# Nanobody variants against a bacterial HEAT repeat protein

The binder, a 124-residue nanobody (VHH), covered a largely helical surface of a bacterial HEAT repeat domain-containing protein. This surface included an arginine-rich helix near the N-terminus and a mixture of hydrophobic and charged residues on later helices. All structures and binding effects were computed rather than measured, and may be inaccurate.

Target sequence: MYMSSLEERRARRNEIKLVTAALYEAKVKNEEILRVLMKVCEADREEATSAFQNEKFMLHPCRELYQYLILEKGFEEHDADVFVHTKAVRALADNKELSELSPAKMFDTINKAKK

Starting binder sequence: EVQLVESGGGVVQPGRSLRLSCAASGFSVSGSRMHWVRQAPGKGLEWIGQIGFFGGKQYNPSLKSLVTISRDDSTNTLYLQMNSLRAEDTAIYYCAKSSGFSRRANDLEYFDYWGKGTLVTVSS

This is the structural model for those sequences.
């Protein structure tokens, strides 16, 4: 049986991403998330650490912000997607501590920033 | 518009090193997950590795000792360093941008933009 390395790696990355998100949402401690990823998903420590950092500092905050934009700020889905992909992702990549803010404060901080 | 342009391919002798470049426009590489992928003649696509939002790197385990991915945020350019090249490394090498943020954790990440590729031929 032959399978593209690309498809195999995409499926594996999605598994690790989903497990990380579930454990993070359940408030599992950082070291336990890493341990489970390494044992159950067979991630090495670098891979597990990267997955955790991506979830904590980027993916989770972006999902929370997206929901806030829809539910509290009245954004349509397209406008929320654009704000998150063009402004929020960049802001969080430049300053991952923004992830510690509430969605409302994160929005205010990003929205007031100069272009 | 998003564009990715690979360069640096060519004919090289076995055992040599080569660095490929991927010039990006229309988005920032520093806020994106970026990948290198290759396709040898008659084979499927093979993922080489990625560099993530915060500079974290992951590699295909079978290639990990031979390749290094880096980026230069000031020139918005992605790099692939390849060492100790072998005939089986002959392939078209692509850089790709994945979809990045997904609204649901279970959404599959997919490559939404690809370059045209650069050919590397390892030949004596």

Numbering is sequential along each chain and follows no antibody scheme. Residues belong to the binder unless marked as the target's.

In the starting model, the framework lay against target S5, L6 and R9, while CDR2 covered target F57, M58 and L59. CDR3 reached both the N-terminal helix and the region around target C62 and H85. Each variant was built on, and compared with, the best design so far, called the reference.

## 1. E109D

E109D lowered the predicted affinity. In CDR3, E109 had formed a salt bridge with target R13, and the variant could not be placed reliably on the target. Aspartate keeps the charge but is one methylene shorter, so it may have lacked the necessary reach.

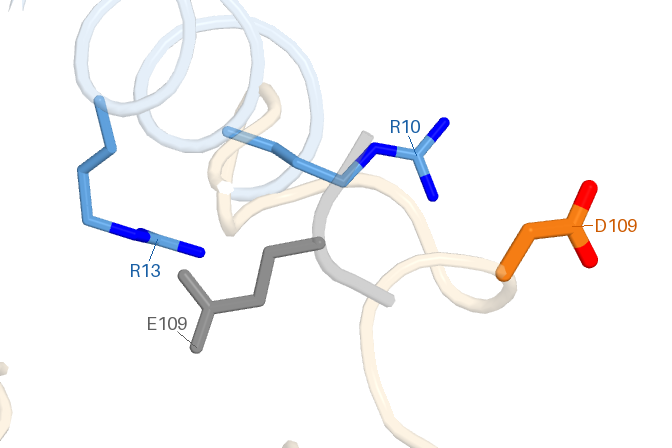
E109D overlaid on the reference pose near target R10 and R13, with the old side chain gray, the new one orange and target residues blue. Dashes in these pictures mark polar contacts in a single prediction; the discussion ignores those that don't recur across predictions.

## 2. F54S

For the modelled complex, F54S was an affinity-reducing change. The CDR2 phenylalanine had rested against target F57, M58 and K96, and with serine no dependable binding mode emerged. A small polar side chain probably could not cover this largely nonpolar patch.

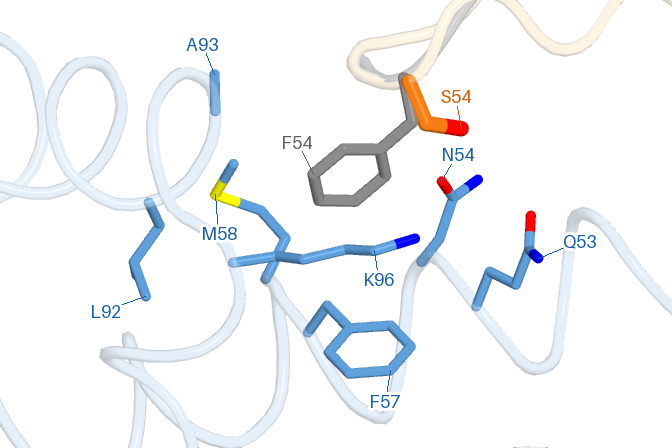
F54S overlaid on the reference pose, with target residues including F57, M58 and K96.

## 3. N106S

Set against the reference, N106S was predicted to be a stronger binder. Serine kept this CDR3 position's contact with target L18 and added a backbone hydrogen bond to target N14, while neighboring A105 also settled against target L18. The smaller residue may have let the loop approach the helix more closely. N106S was carried forward.

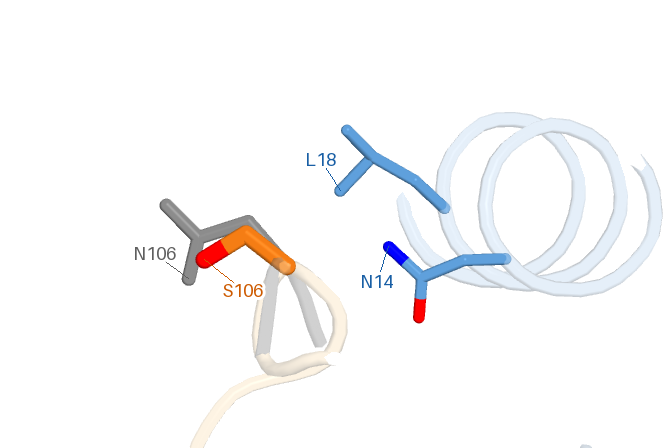
N106S with target N14 and L18.

## 4. G52Q

The G52Q variant showed greatly improved binding in the predictions. Glycine in CDR2 had made no consistent contact, whereas glutamine lay against target N54 and hydrogen-bonded to it, a plausible source of the gain. Elsewhere, E109 gained a backbone hydrogen bond to target N14, Q50 lost its hydrogen bond to target R13, and A105 loosened from target L18. G52Q joined the reference.

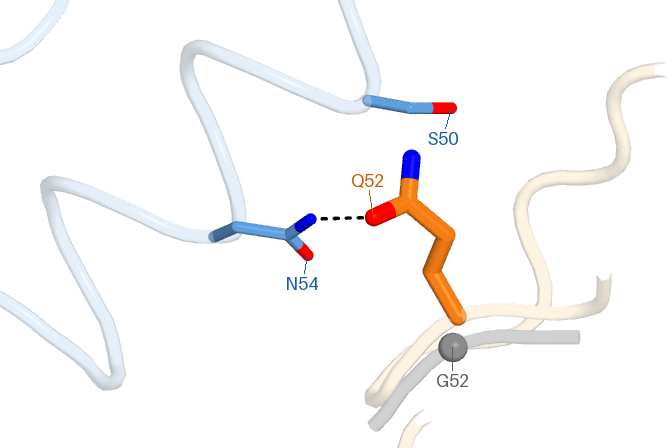
G52Q with target S50 and N54.

## 5. F53G

F53G sharply lowered the computed affinity. The CDR2 ring had contacted target N54, M58 and L59, and without it the binder's placement became uncertain. Glycine presumably gave up hydrophobic burial and may also have made the loop more flexible.

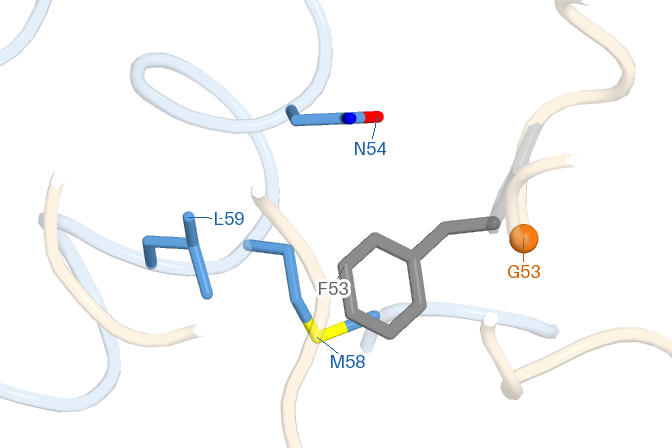
F53G overlaid on the reference pose near target N54, M58 and L59.

## 6. K57N

K57N was predicted to be a strongly affinity-reducing change. K57 in CDR2 had only grazed target E46 and S50, yet the variant yielded no reliable complex. Such light contacts did not explain the size of the loss, although longer-range attraction to target E46 may have mattered.

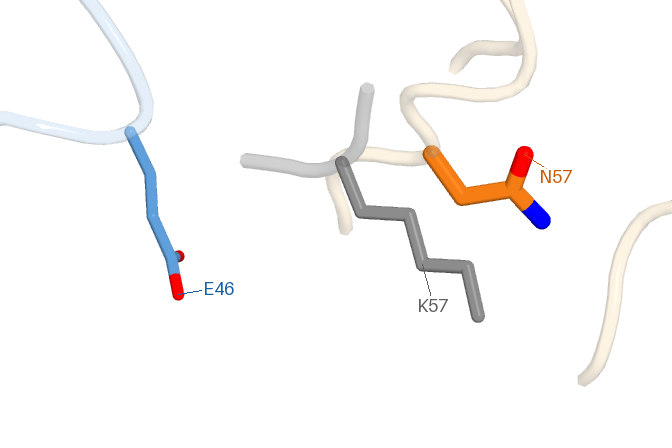
K57N with target E46.

## 7. F101R

Compared with the reference, F101R was a far weaker binder in the model. F101 in CDR3 had nestled among target C62, R63, V84 and H85, with a backbone hydrogen bond to that histidine. The variant had no well-defined placement, possibly because arginine brought positive charge into a partly nonpolar site beside target R63.

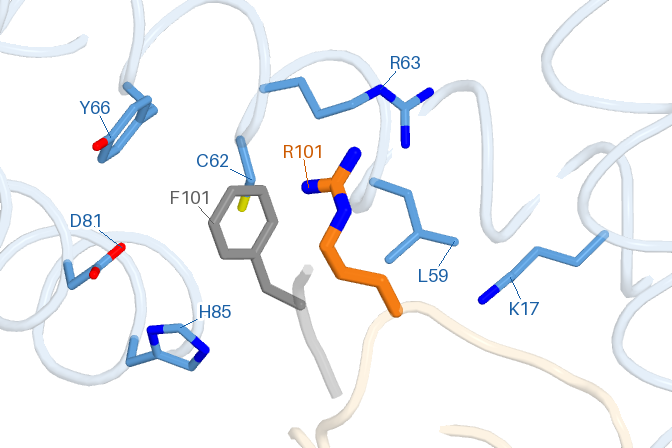
F101R overlaid on the reference pose, with target residues including C62, R63 and H85.

## 8. S102A

The S102A variant showed greatly reduced predicted binding. This CDR3 serine had brushed target K17 and R63, and alanine kept only the latter contact. Farther away, K64 lost its salt bridge with target D44. The local contacts offered little explanation, though the hydroxyl may have helped shape the loop.

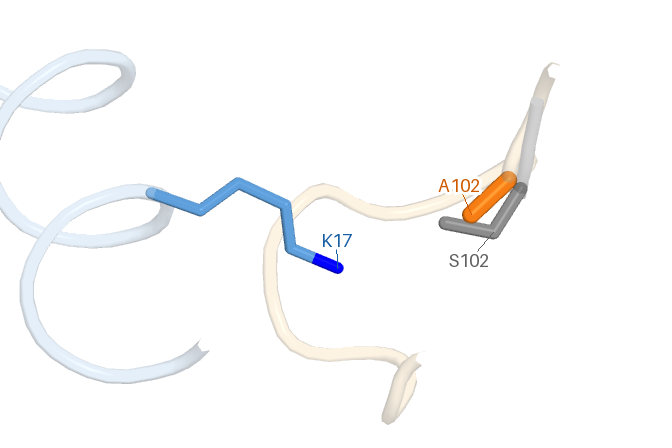
S102A with target K17.

## 9. A105V

A105V lowered the expected affinity. Alanine had made only glancing contacts from CDR3, whereas valine pressed against target L18, A21 and R63 and formed a backbone hydrogen bond to target K17. Framework P61, however, lost contact with target R9. The added bulk may have shifted the binder at a cost greater than the local gain.

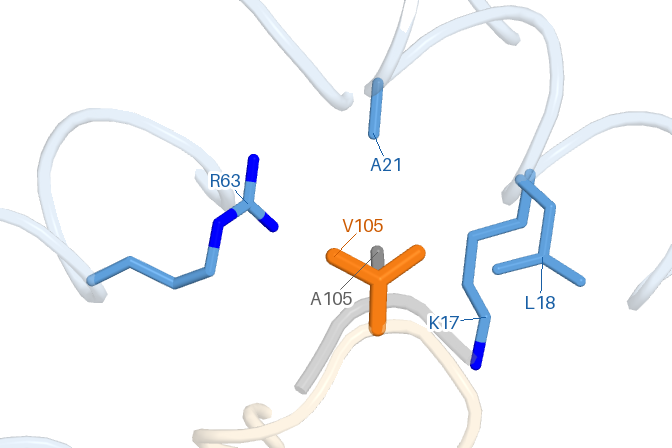
A105V with target K17, L18, A21 and R63.

## 10. E109Q

In the computed complex, E109Q was a strongly affinity-reducing change. Glutamate had combined its salt bridge to target R13 with backbone hydrogen bonds to target R10 and N14, and the variant could not be positioned with confidence. Glutamine is similar in size but neutral, which suggested that charge mattered here.

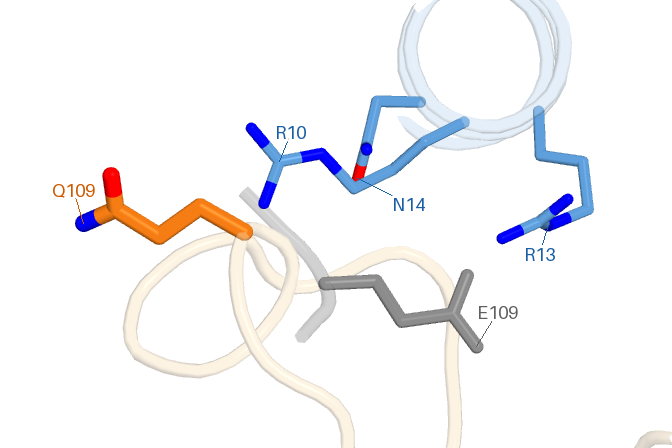
E109Q overlaid on the reference pose near target R10, R13 and N14.

## 11. Q50Y

Relative to the reference, Q50Y was predicted to be a much weaker binder. Q50 in CDR2 had been in only marginal contact with target R13, and tyrosine left the binding mode unresolved. The larger ring may have crowded the interface, but the contacts did not establish this.

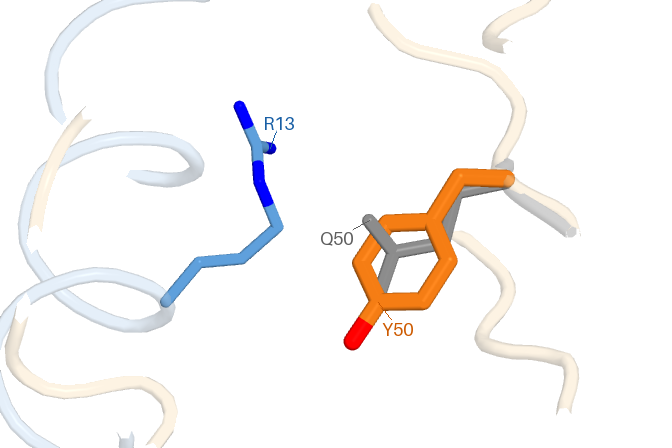
Q50Y overlaid on the reference pose near target R13.

## 12. K57T

The K57T variant showed much poorer computed binding. Like asparagine, threonine gave no trustworthy complex in place of the lysine that had skimmed target E46 and S50. Both replacements were shorter and neutral, consistent with a role for lysine's charge or length.

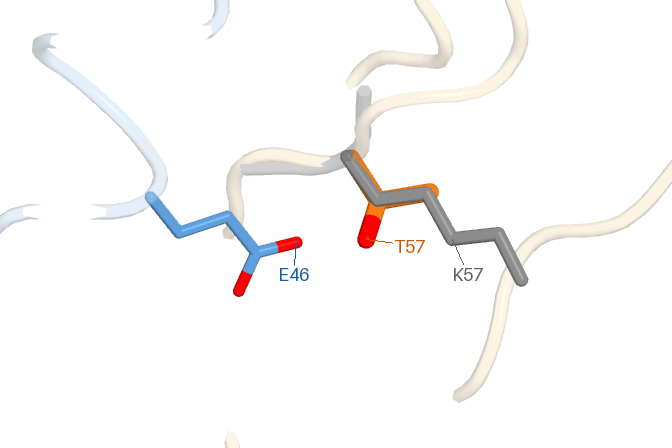
K57T overlaid on the reference pose near target E46.

## 13. E109D

On the N106S/G52Q reference, E109D lowered the predicted affinity by a large margin. Aspartate retained the backbone hydrogen bond to target N14 but lost the one to target R10, along with the salt bridge to target R13. Its shorter reach apparently left the carboxylate without a charged partner.

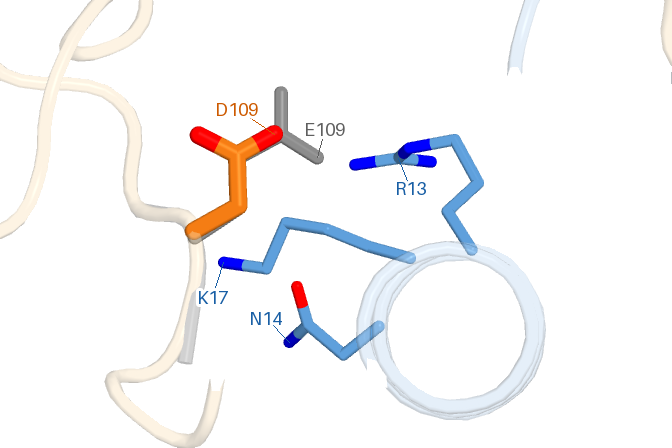
E109D with target R13, N14 and K17.

## 14. R33E

For the modelled complex, R33E was an affinity-enhancing change. The CDR1 arginine had been in faint contact with target K17, and glutamate formed a salt bridge with it, probably turning repulsion into attraction. H35 gained contact with target R13, E109 with target R10, and S99 made a backbone hydrogen bond to target H85. Meanwhile, Q52 lost its contacts with target N54, and R103 its hydrogen bond to target Y66. R33E was carried forward.

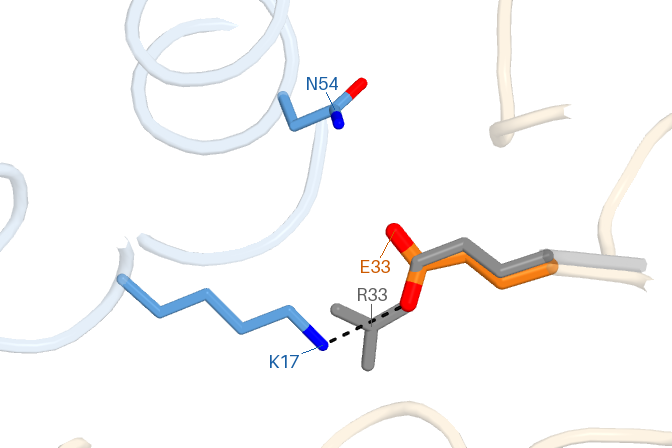
R33E with target K17 and N54.

## 15. S30M

Set against the new reference, S30M was predicted to be a roughly equivalent binder. Serine in CDR1 had grazed target A93, whereas methionine lay against target R90. That contact brought no evident benefit, and the mutation was not retained.

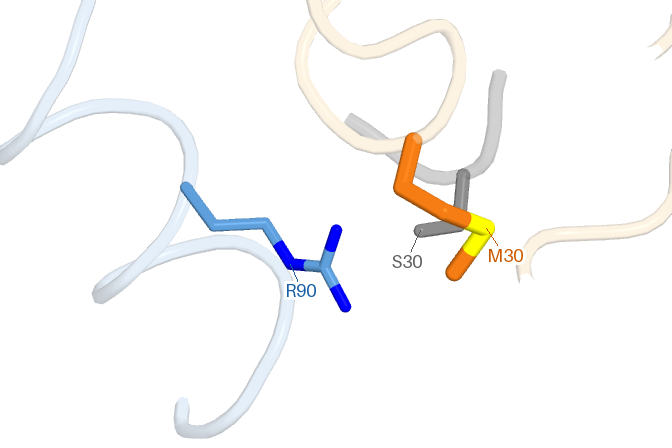
S30M with target R90.

## 16. F101M

The F101M variant showed reduced binding in the model. Methionine kept the contacts with target C62 and H85 but exchanged target R63, Y66 and V84 for target M58, L59 and V89. Q52, N60 and R103 gained hydrogen bonds, while H35 left target R13 and E109 lost its backbone hydrogen bond to target R10. A flexible chain probably filled this site less well than a flat ring.

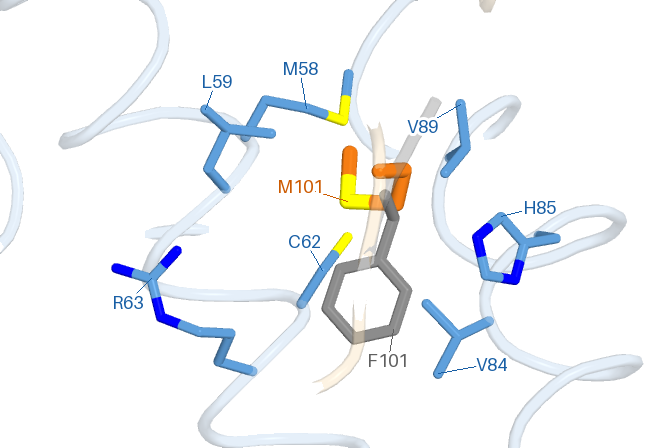
F101M with target residues including M58, L59, C62, H85 and V89.

## 17. H35W

H35W lowered the computed affinity. The CDR1 histidine had rested on target R13, whereas tryptophan met target L6 and R9. E33 switched its salt bridge from target K17 to target R13, W47 traded target R13 for target S5, and target R9 gained a hydrogen bond with Q50 but lost contact with P61. The larger ring appeared to force a less favorable arrangement along the helix.

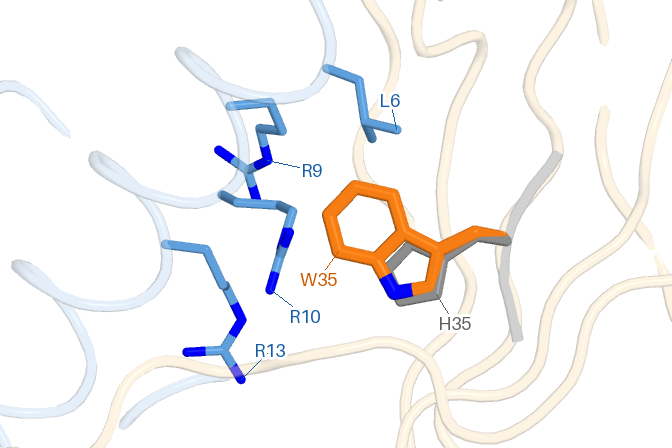
H35W with target L6, R9, R10 and R13.

## 18. E109D

With R33E present, E109D was an approximately affinity-neutral change in the predictions. Here glutamate had formed salt bridges with target R13 and K17. Aspartate kept only the latter, preserved the backbone hydrogen bonds and added a hydrogen bond to target N14. L108 took over the packing against target R10, while W47 lost contact with target R13 and S99 with target H85. Having target K17 as a partner may explain why aspartate was now tolerated. The reference kept E109.

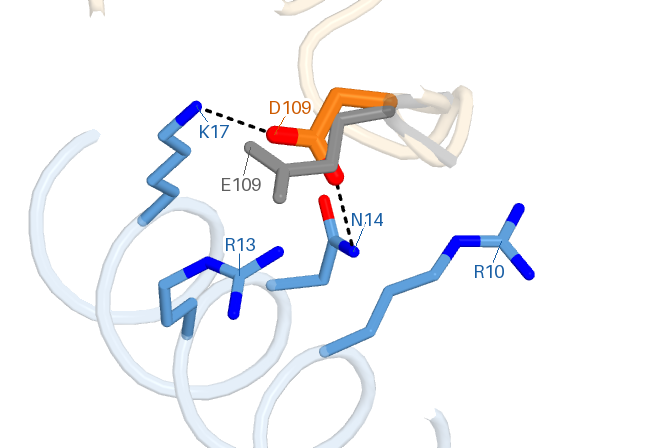
E109D with target R10, R13, N14 and K17.

## 19. L108S

Compared with the reference, L108S was expected to bind about equally well. The CDR3 leucine had leaned on target N14, and serine hydrogen-bonded to the same residue. The polar interaction apparently offset the lost packing, and the reference was unchanged.

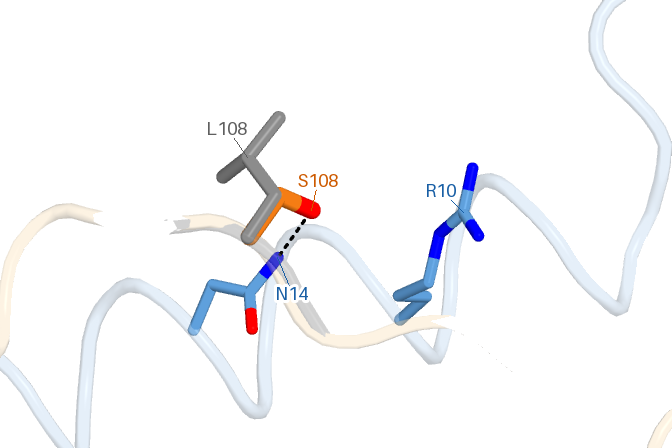
L108S with target R10 and N14.

## Final design and target preferences

The best design overall was R33E/G52Q/N106S, which was predicted to bind far better than the start and had a confidently modelled interface.

Final binder sequence: EVQLVESGGGVVQPGRSLRLSCAASGFSVSGSEMHWVRQAPGKGLEWIGQIQFFGGKQYNPSLKSLVTISRDDSTNTLYLQMNSLRAEDTAIYYCAKSSGFSRRASDLEYFDYWGKGTLVTVSS

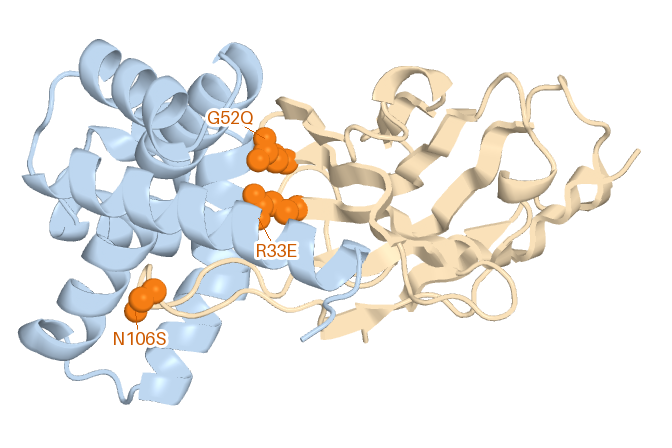
The final complex, with the target pale blue, the binder pale orange and the R33E/G52Q/N106S side chains as orange spheres.

The predictions favored acidic side chains facing the target's basic N-terminal helix, with E33 paired to target K17 and E109 to target R13 and K17. Glutamine was disfavored at binder position 109, and aspartate was tolerated only once E33 was present. Framework residues L45, W47 and P61, together with F111, covered target L6 and R9, but were not varied.

On the later helices, the predictions favored aromatic rings: F53 and F54 around target M58, and F101 among target C62, R63, Y66, V84 and H85. They also preferred glutamine at binder position 52 and serine at 106, although neither kept a steady target contact in the final model. Binder positions 30 and 108 each tolerated the replacement tried.

The predictions argued against replacing those rings, adding bulk at H35, Q50 or A105, and treating lightly contacting residues such as K57 and S102 as dispensable. Overall, they favored negative charge beside the basic helix and aromatic cover over the nonpolar patches, without extra bulk between them.